# An antibody Fv against a putative Se/S carrier protein-like domain

The target, a putative Se/S carrier protein-like domain-containing protein from Eubacteriales: MVYLLTAFRSRAHTLRFYDLLRSYKVNCRVVNTPKEAKVGCGISVKCGPEASGYVNLSLLKTGFPTFIGVFKVTEEGGKKNFLKIF

The starting Fv: VH: QVQLVQSGAEVKETGESLNISCKVSGNSFTKYYISWVRQMPGNGLEWMGRINLNDSLTNYRPSFQGHVTISADKSTSTAYLQWRSLKASDTAMYYCARLGVFKIKSNGPVMLLDIWGQGTMVTVSS VL: EIVMTQSPLTLPVTPGAPASISCRSSQSFLNNLANLLFDWYLQKPGQSPQLLIYLVSKRFSGVPDRFSGSGSGTDFTLKISRVEAEDVGVYYCMQDLPLEDFGQGTRLEIK

Structure prediction before any mutation:
Amino acid sequence: MVYLLTAFRSRAHTLRFYDLLRSYKVNCRVVNTPKEAKVGCGISVKCGPEASGYVNLSLLKTGFPTFIGVFKVTEEGGKKNFLKIF
Amino acid sequence: QVQLVQSGAEVKETGESLNISCKVSGNSFTKYYISWVRQMPGNGLEWMGRINLNDSLTNYRPSFQGHVTISADKSTSTAYLQWRSLKASDTAMYYCARLGVFKIKSNGPVMLLDIWGQGTMVTVSS
Amino acid sequence: EIVMTQSPLTLPVTPGAPASISCRSSQSFLNNLANLLFDWYLQKPGQSPQLLIYLVSKRFSGVPDRFSGSGSGTDFTLKISRVEAEDVGVYYCMQDLPLEDFGQGTRLEIK
Repeated sequence: MVYLLTAFRSRAHTLRFYDLLRSYKVNCRVVNTPKEAKVGCGISVKCGPEASGYVNLSLLKTGFPTFIGVFKVTEEGGKKNFLKIF
Repeated sequence: QVQLVQSGAEVKETGESLNISCKVSGNSFTKYYISWVRQMPGNGLEWMGRINLNDSLTNYRPSFQGHVTISADKSTSTAYLQWRSLKASDTAMYYCARLGVFKIKSNGPVMLLDIWGQGTMVTVSS
Repeated sequence: EIVMTQSPLTLPVTPGAPASISCRSSQSFLNNLANLLFDWYLQKPGQSPQLLIYLVSKRFSGVPDRFSGSGSGTDFTLKISRVEAEDVGVYYCMQDLPLEDFGQGTRLEIK
């Protein structure tokens, strides 16, 4: 299973980013940031990898200074691997 | 049709300030992003940063953060690249380019540097 | 930051002959995103850069059919089926996002 997490240091910015993705009709959710990510924020925006173009556009449009990164999460046998891709 | 027209060549000394401009002609100045690209003599293209013309938010390549300021003025449809104190290593050609956003059928949105200004040559002598 | 490495850096070509330019990215970001933007630009002598190929293989408006792009993973190629005099210039690969990372350029020259 593969998905993307987009993380910001600000909860308010995370929620505004989520709202922007939803305005593009992206299937996404706000989730508790997995502890394994070690990114120091409480919530993130989860979406499928097919939404990457809209994630990119939304990052360009918001330009939030609290942006931490976009992580590709791969899950095999219940084990999660995190790769920062932005 | 959108065109990017840059200010003229500059000859400066180290320590001087400089502000060069990129005037955007066309209907929707605020619908575009403007990137600045440096080309040092005999070298390739090097992206410096970009500005969102709608809200003036900027993103910099880390190596340029704090060395230049990118800004825009909506009333004149102009983007700017600014130095507070020039160095000899700032001698280069500087291009502005539009980062256009396009939707391509089965793809999501794509972003392209599709229109470029003519360039501004900056020469900094010690 | 993604390092884009082009090969060759200088490419002398006989008119009418094919040409091939390679670009390798330092990271596999290109493998991980369906819409990862990979472009080719041409800077003709004395001119500003111009967009040539986008999305790896799509020709921008007005670009002749003799130009084609391909690639996957970290390895990408620009081909010119029959080089013409007007094709002289420096070719840059570029990966758009999170920054805009250009390769160092390939100078195409006529022998």

The starting site centred on a helical stretch of the target, Ser52 to Thr62. VH covered most of it, while VL reached its Ser52 and Asn56 and the strand residues Ile85 and Phe86. Binder residues are labelled VH or VL and numbered sequentially along each chain; unlabelled contact partners belong to the target.

Nothing was measured in a laboratory: structures and outcomes alike came from computer prediction. Each variant was built from the best design so far, the current lead, and compared with it.

## The loops around the target helix

The first substitution, VH p.Val101Trp, replaced a CDR-H3 valine resting on Leu57. In silico, it lowered affinity. No reliable pose emerged, so the reason was uncertain, but an indole may have been too bulky for a spot occupied by a small branched side chain.

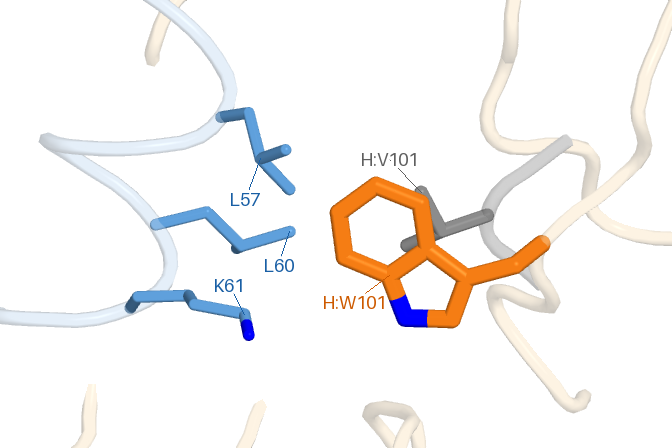
VH p.Val101Trp, overlaid on the earlier pose near Leu57, Leu60 and Lys61, with the old side chain gray, the new one orange and target residues blue. These views use one predicted model apiece and draw its polar contacts as dashes; the text goes by what most predictions agree on, which may be fewer bonds.

In CDR-H2, VH p.Arg50Lys/p.Leu57Gly changed an arginine lying against Leu60 and a leucine against Thr62. The pair appeared to impair predicted binding. The complex could not be placed with confidence. Lysine lacks arginine's flat guanidinium group and glycine has no side chain, so either could have cost packing.

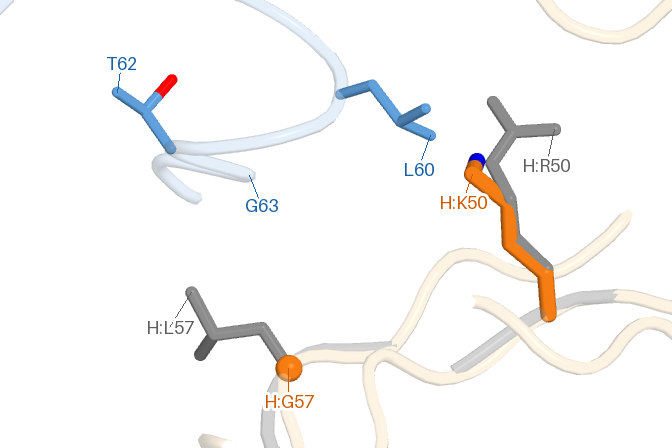
VH p.Arg50Lys/p.Leu57Gly, overlaid on the earlier pose near Leu60, Thr62 and Gly63.

VH p.Leu57Ile came with VL p.Phe29Asn/p.Leu33Ser. VH Leu57 had contacted Thr62, VL Phe29 had grazed Ile85 and Phe86, and VL Leu33 had packed against those two and Ser52. The computed call was no real difference, and the lead stayed. VH Ile57 only brushed Thr62 and Gly63, VL Asn29 grazed Lys72, VL Ser33 had no lasting partner, and VH Tyr33 lost Lys61. Apparently that packing contributed little at this stage.

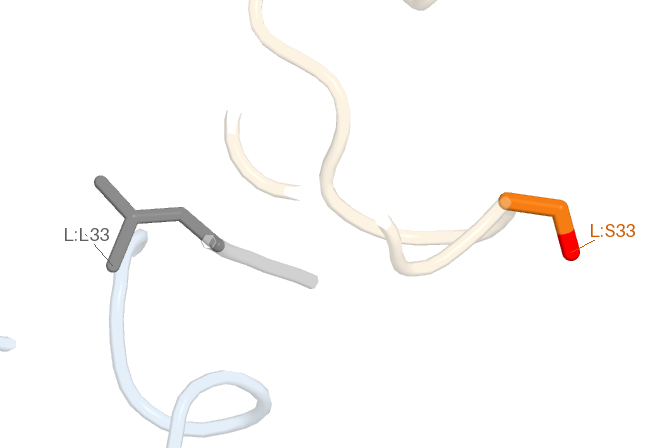
VL p.Leu33Ser, with the old binder overlaid on the new pose and no target residue near enough to draw.

VH p.Tyr33Asp/p.Leu99Val was combined with VL p.Phe29Tyr. Both VH residues had covered Leu60, the tyrosine also reaching Lys61, while VL Phe29 had skimmed Ile85 and Phe86. Applied to the current lead, the set disfavored modelled binding. No dependable pose was found. Shrinking the cover over Leu60 and placing a charge beside it was a plausible, unisolated cause.

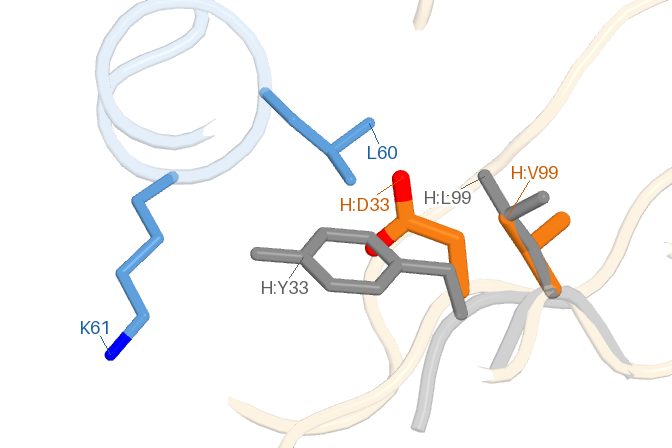
VH p.Tyr33Asp/p.Leu99Val, overlaid on the earlier pose beside Leu60 and Lys61.

The next variant joined VH p.Arg50Lys to VL p.Asn35Asp/p.Leu97Val, altering a contact with Leu60, a faint one with Ser52 and packing against Asn56, respectively. It was predicted to be the weaker binder. Its pose was unresolved. VH Lys50 had now featured in two losing variants, though never alone, and the added charge or shorter side chain in VL could equally have mattered.

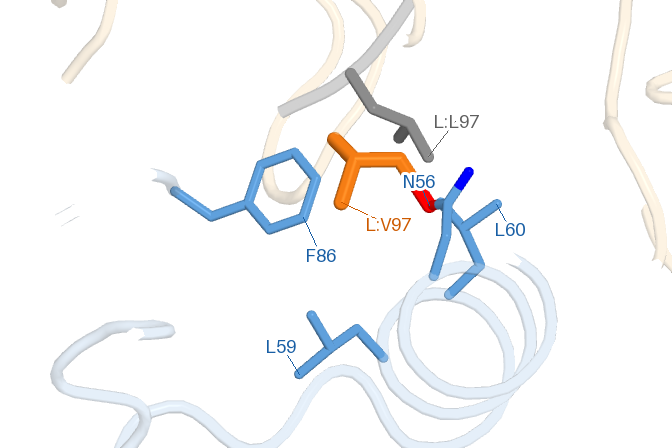
VL p.Leu97Val near Asn56, Leu59, Leu60 and Phe86.

## CDR-H1 and the edges of the site

With VH p.Tyr33Phe/p.Asn107Ser, the residues replaced were the tyrosine on Leu60 and Lys61 and a CDR-H3 asparagine with no stable contact. Predicted binding improved, and this became the current lead. VH Phe33 kept both partners, and VH Ser107 lightly touched Gly53. A ring without a hydroxyl may have suited these hydrocarbon-rich neighbours, although the credit could not be divided.

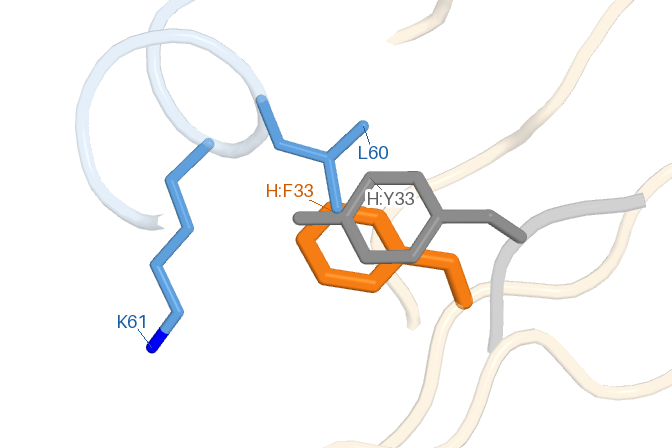
VH p.Tyr33Phe beside Leu60 and Lys61.

VH p.Phe33Trp enlarged that ring on Leu60 and Lys61, while VL p.Ala34Ile enlarged a residue that had no steady partner. In silico, affinity was about unchanged, and neither was kept. VL Ile34 packed against Ser52, Ile85 and Phe86, but VH Trp33 retained only Leu60. A gain and a loss may have cancelled.

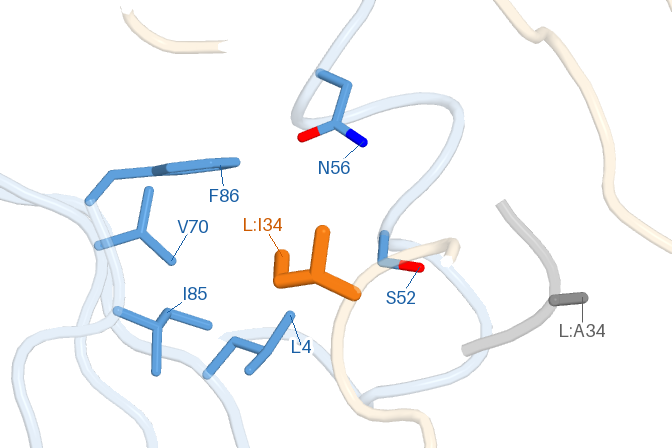
VL p.Ala34Ile near Ser52, Asn56, Ile85 and Phe86, with the old binder overlaid on the new pose.

VH p.Gly108Thr altered a CDR-H3 glycine that made no consistent target contact. It appeared to impair binding in the model. The threonine also stayed clear of the target, while VH Ser107 gained a backbone hydrogen bond to Tyr54 and VL Leu37 gained packing on Phe86. These contacts did not explain the decline; perhaps the loop needed glycine's backbone freedom.

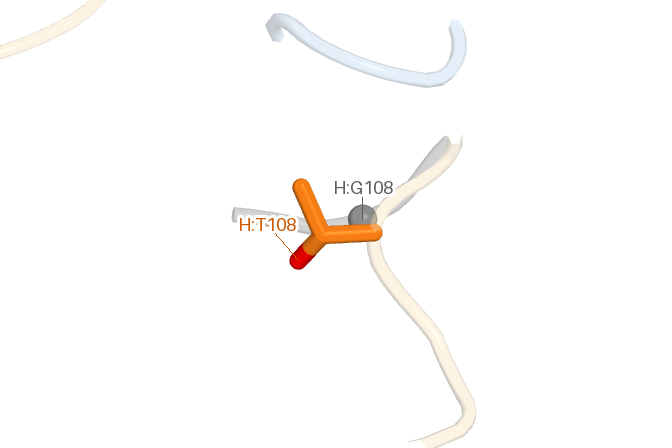
VH p.Gly108Thr, with no target residue within drawing range.

## CDR-H2 and the target's Lys61

VH p.Asn52Asp replaced an amide that just reached Lys61. The computed call was better, and the variant became the current lead. VH Asp52 formed a salt bridge with Lys61, as did the existing VH Asp55. VH Arg50 gained a hydrogen bond to the Leu60 backbone, and VH Phe33 gained packing on Leu57. Adding a complementary charge with almost no change of shape probably helped seat the whole loop.

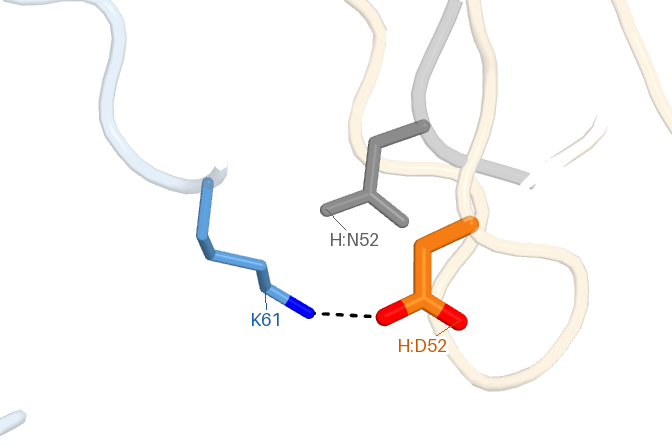
VH p.Asn52Asp beside Lys61.

VH p.Asp52Val replaced the aspartate paired with Lys61, and VL p.Leu97Phe replaced a leucine now nestled among Asn56, Leu59, Leu60 and Phe86. Applied to the current lead, they strongly disfavored predicted binding. VL Phe97 kept those partners, but VH Val52 merely grazed Leu60. The VH Asp55 salt bridge and VH Arg50 hydrogen bond disappeared too, and VH Leu57 slid from Lys61 to Thr62. VH Asp52 thus seemed to organize its neighbours, though the phenylalanine may have shared the blame.

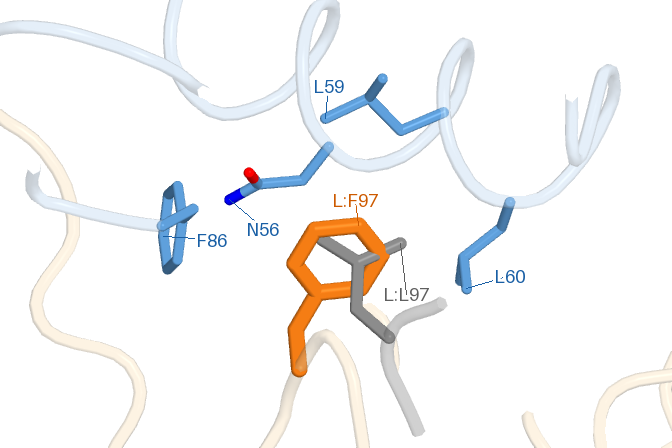
VL p.Leu97Phe among Asn56, Leu59, Leu60 and Phe86.

In VH p.Leu57Ile/p.Lys103Ile/p.Ser106Pro, the old leucine had lain against Lys61, the lysine had brushed Tyr54, and the serine had no regular partner. This variant was predicted to be the stronger binder and became the current lead. The new residues kept the same contacts, which therefore offered no explanation. Proline might have stiffened CDR-H3, or losing a positive charge might have suited this basic target, but neither was tested alone.

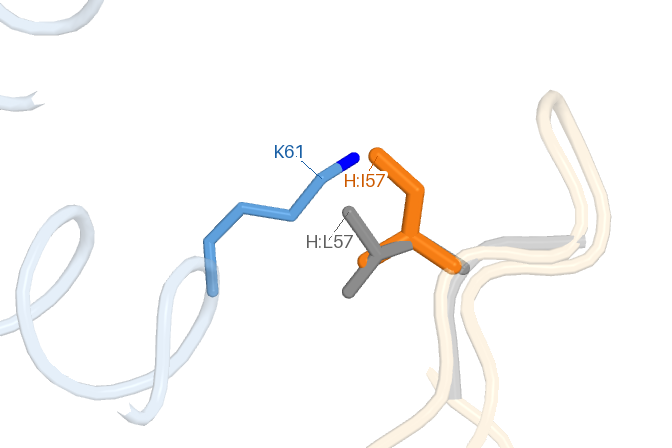
VH p.Leu57Ile against Lys61.

## The VL loops and CDR-H3

VL p.Ala34Ile was then tried by itself, the alanine still lacking steady contact. Computed binding worsened sharply. The isoleucine only skimmed Ile85, and VH Ile57 lost its packing on Lys61. Extra bulk may have nudged the Fv out of register. The same substitution had been tolerated alongside VH Trp33 in an earlier lead, so its effect seemed to depend on context.

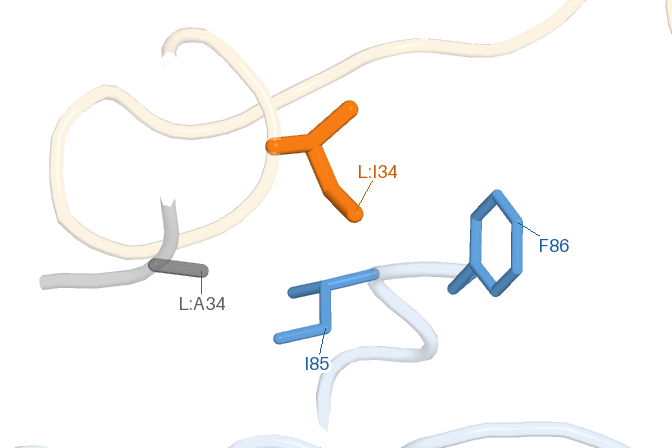
VL p.Ala34Ile near Ile85 and Phe86, with the old binder overlaid on the new pose.

VH p.Phe33Trp and VL p.Leu97Phe enlarged the ring now on Leu57 and Lys61 and the leucine among Asn56, Leu59, Leu60 and Phe86. In silico, they lowered affinity greatly. VH Trp33 traded Leu57 for Leu60, while VL Phe97 kept its partners. Hydrogen bonds from VH Arg50 and VH Asn59 to the backbones of Leu60 and Thr62 vanished, outweighing any relief from VH Lys31 leaving the like-charged Lys61. The larger rings together may have propped the interface open.

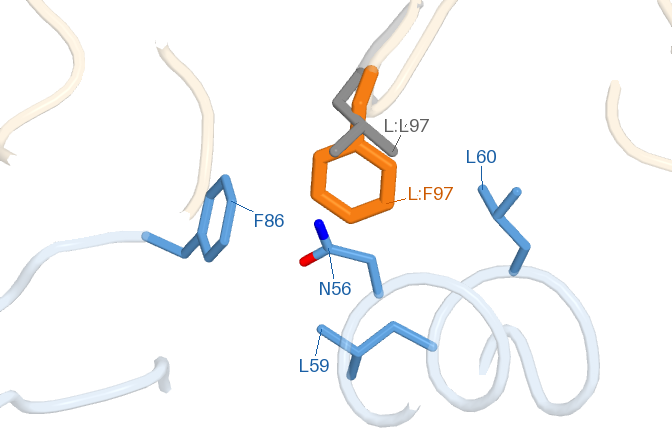
VL p.Leu97Phe near Asn56, Leu59, Leu60 and Phe86, with the old binder overlaid on the new pose.

VL p.Leu97Phe alone changed just the leucine touching Asn56, Leu59, Leu60 and Phe86. It appeared to impair predicted binding. The ring lost Leu60 while keeping the rest, suggesting that a flexible aliphatic side chain fitted this recess better. The decline was smaller than in either paired variant, so VH Val52 and VH Trp33 had probably added costs there.

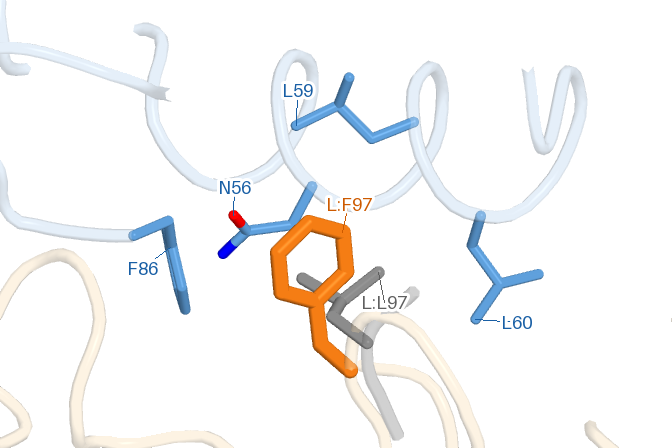
VL p.Leu97Phe amid Asn56, Leu59, Leu60 and Phe86.

VH p.Pro109Leu/p.Met111Leu accompanied VL p.Ala34Ile. The proline had sat on Gly53, Tyr54 and Leu57, the methionine on Asn56, Leu57 and Leu60, and the alanine on nothing consistently. The computed call was far worse. No trustworthy pose remained. VL Ile34 alone had been very costly in this lead, so the VH substitutions could not be judged from this result.

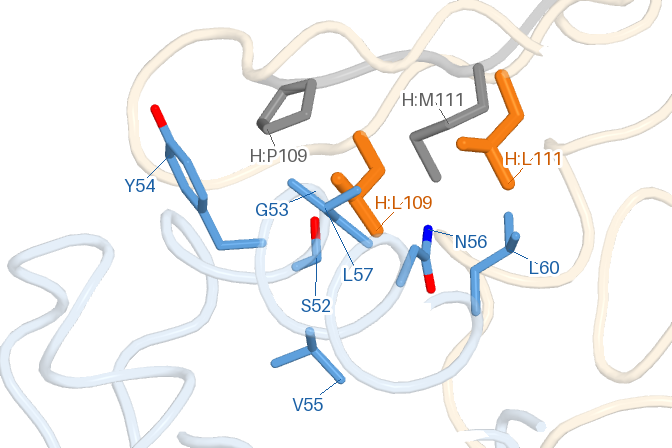
VH p.Pro109Leu/p.Met111Leu, overlaid on the earlier pose along the target from Ser52 to Leu57 and at Leu60.

VL p.Leu37Phe replaced a CDR-L1 leucine packed against Asn56. Applied to the current lead, it disfavored modelled binding. The phenylalanine still contacted Asn56, leaving the cause unclear, although a rigid ring may have fitted less comfortably against the helix.

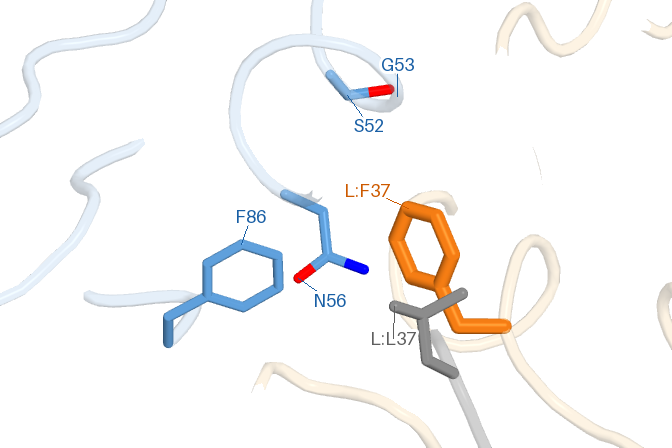
VL p.Leu37Phe near Ser52, Gly53, Asn56 and Phe86.

VH p.Pro109Leu was paired with VL p.Asn31Asp, changing the proline on Gly53, Tyr54 and Leu57 and an asparagine without a stable partner. The variant was predicted to be much the weaker binder. The pose shifted: VH Leu109 lost Leu57, VH Asn59 lost its bond to the Thr62 backbone, and VL Leu37 left Asn56, while VL Asp31 only grazed Lys72. Proline's compact ring probably suited the flat surface at Gly53, though its replacement was never isolated.

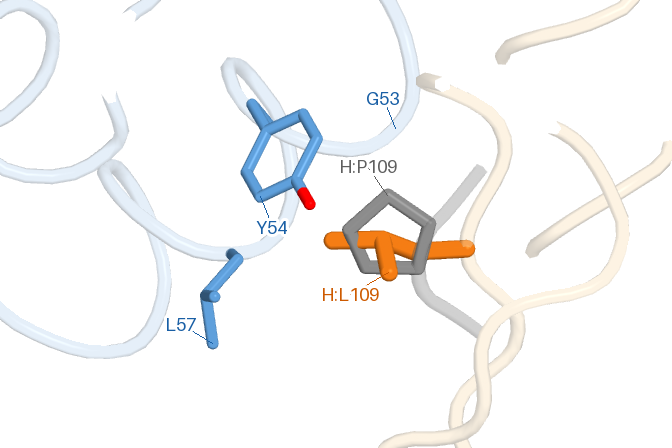
VH p.Pro109Leu beside Gly53, Tyr54 and Leu57.

## The whole interface

The best design carried VH p.Tyr33Phe/p.Asn52Asp/p.Leu57Ile/p.Lys103Ile/p.Ser106Pro/p.Asn107Ser, with VL unchanged. It was predicted to bind far better than the start, with moderate confidence in the modelled interface.

Its sequence: VH: QVQLVQSGAEVKETGESLNISCKVSGNSFTKYFISWVRQMPGNGLEWMGRIDLNDSITNYRPSFQGHVTISADKSTSTAYLQWRSLKASDTAMYYCARLGVFIIKPSGPVMLLDIWGQGTMVTVSS VL: EIVMTQSPLTLPVTPGAPASISCRSSQSFLNNLANLLFDWYLQKPGQSPQLLIYLVSKRFSGVPDRFSGSGSGTDFTLKISRVEAEDVGVYYCMQDLPLEDFGQGTRLEIK

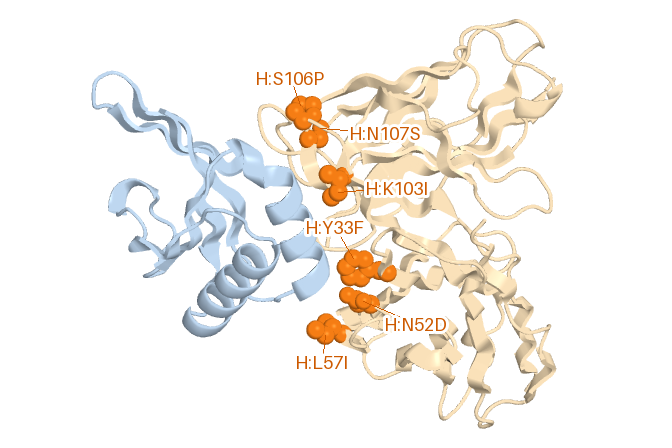
The final complex, with the target pale blue, the binder pale orange and side chains differing from the start as orange spheres.

The predictions favored a closely fitted hydrophobic cover for the target helix. VH Phe33, Val101, Pro109 and Met111 surrounded Leu57, VH Leu99 and Met111 met Leu60, and VL Leu37 and Leu97 lay against Asn56, the latter also reaching Leu59, Leu60 and Phe86. VL Phe29 and Leu30 covered the neighbouring strand, although the first had seemed replaceable early on.

The clearest preference was for negative charge at the target's Lys61, supplied by VH Asp52 and Asp55. Beside them, VH Arg50 and Asn59 provided hydrogen bonds to the backbones of Leu60 and Thr62.

The predictions argued against extra bulk at VH Val101, VL Leu37 and VL Leu97, against replacing VH Gly108 with threonine, and, in the later lead, against enlarging VL Ala34. Combined variants also advised caution in replacing VH Arg50, Asp52 or Pro109, or enlarging VH Phe33. Overall, they favored compact, mostly aliphatic packing on the helix, with aspartates facing its lysine.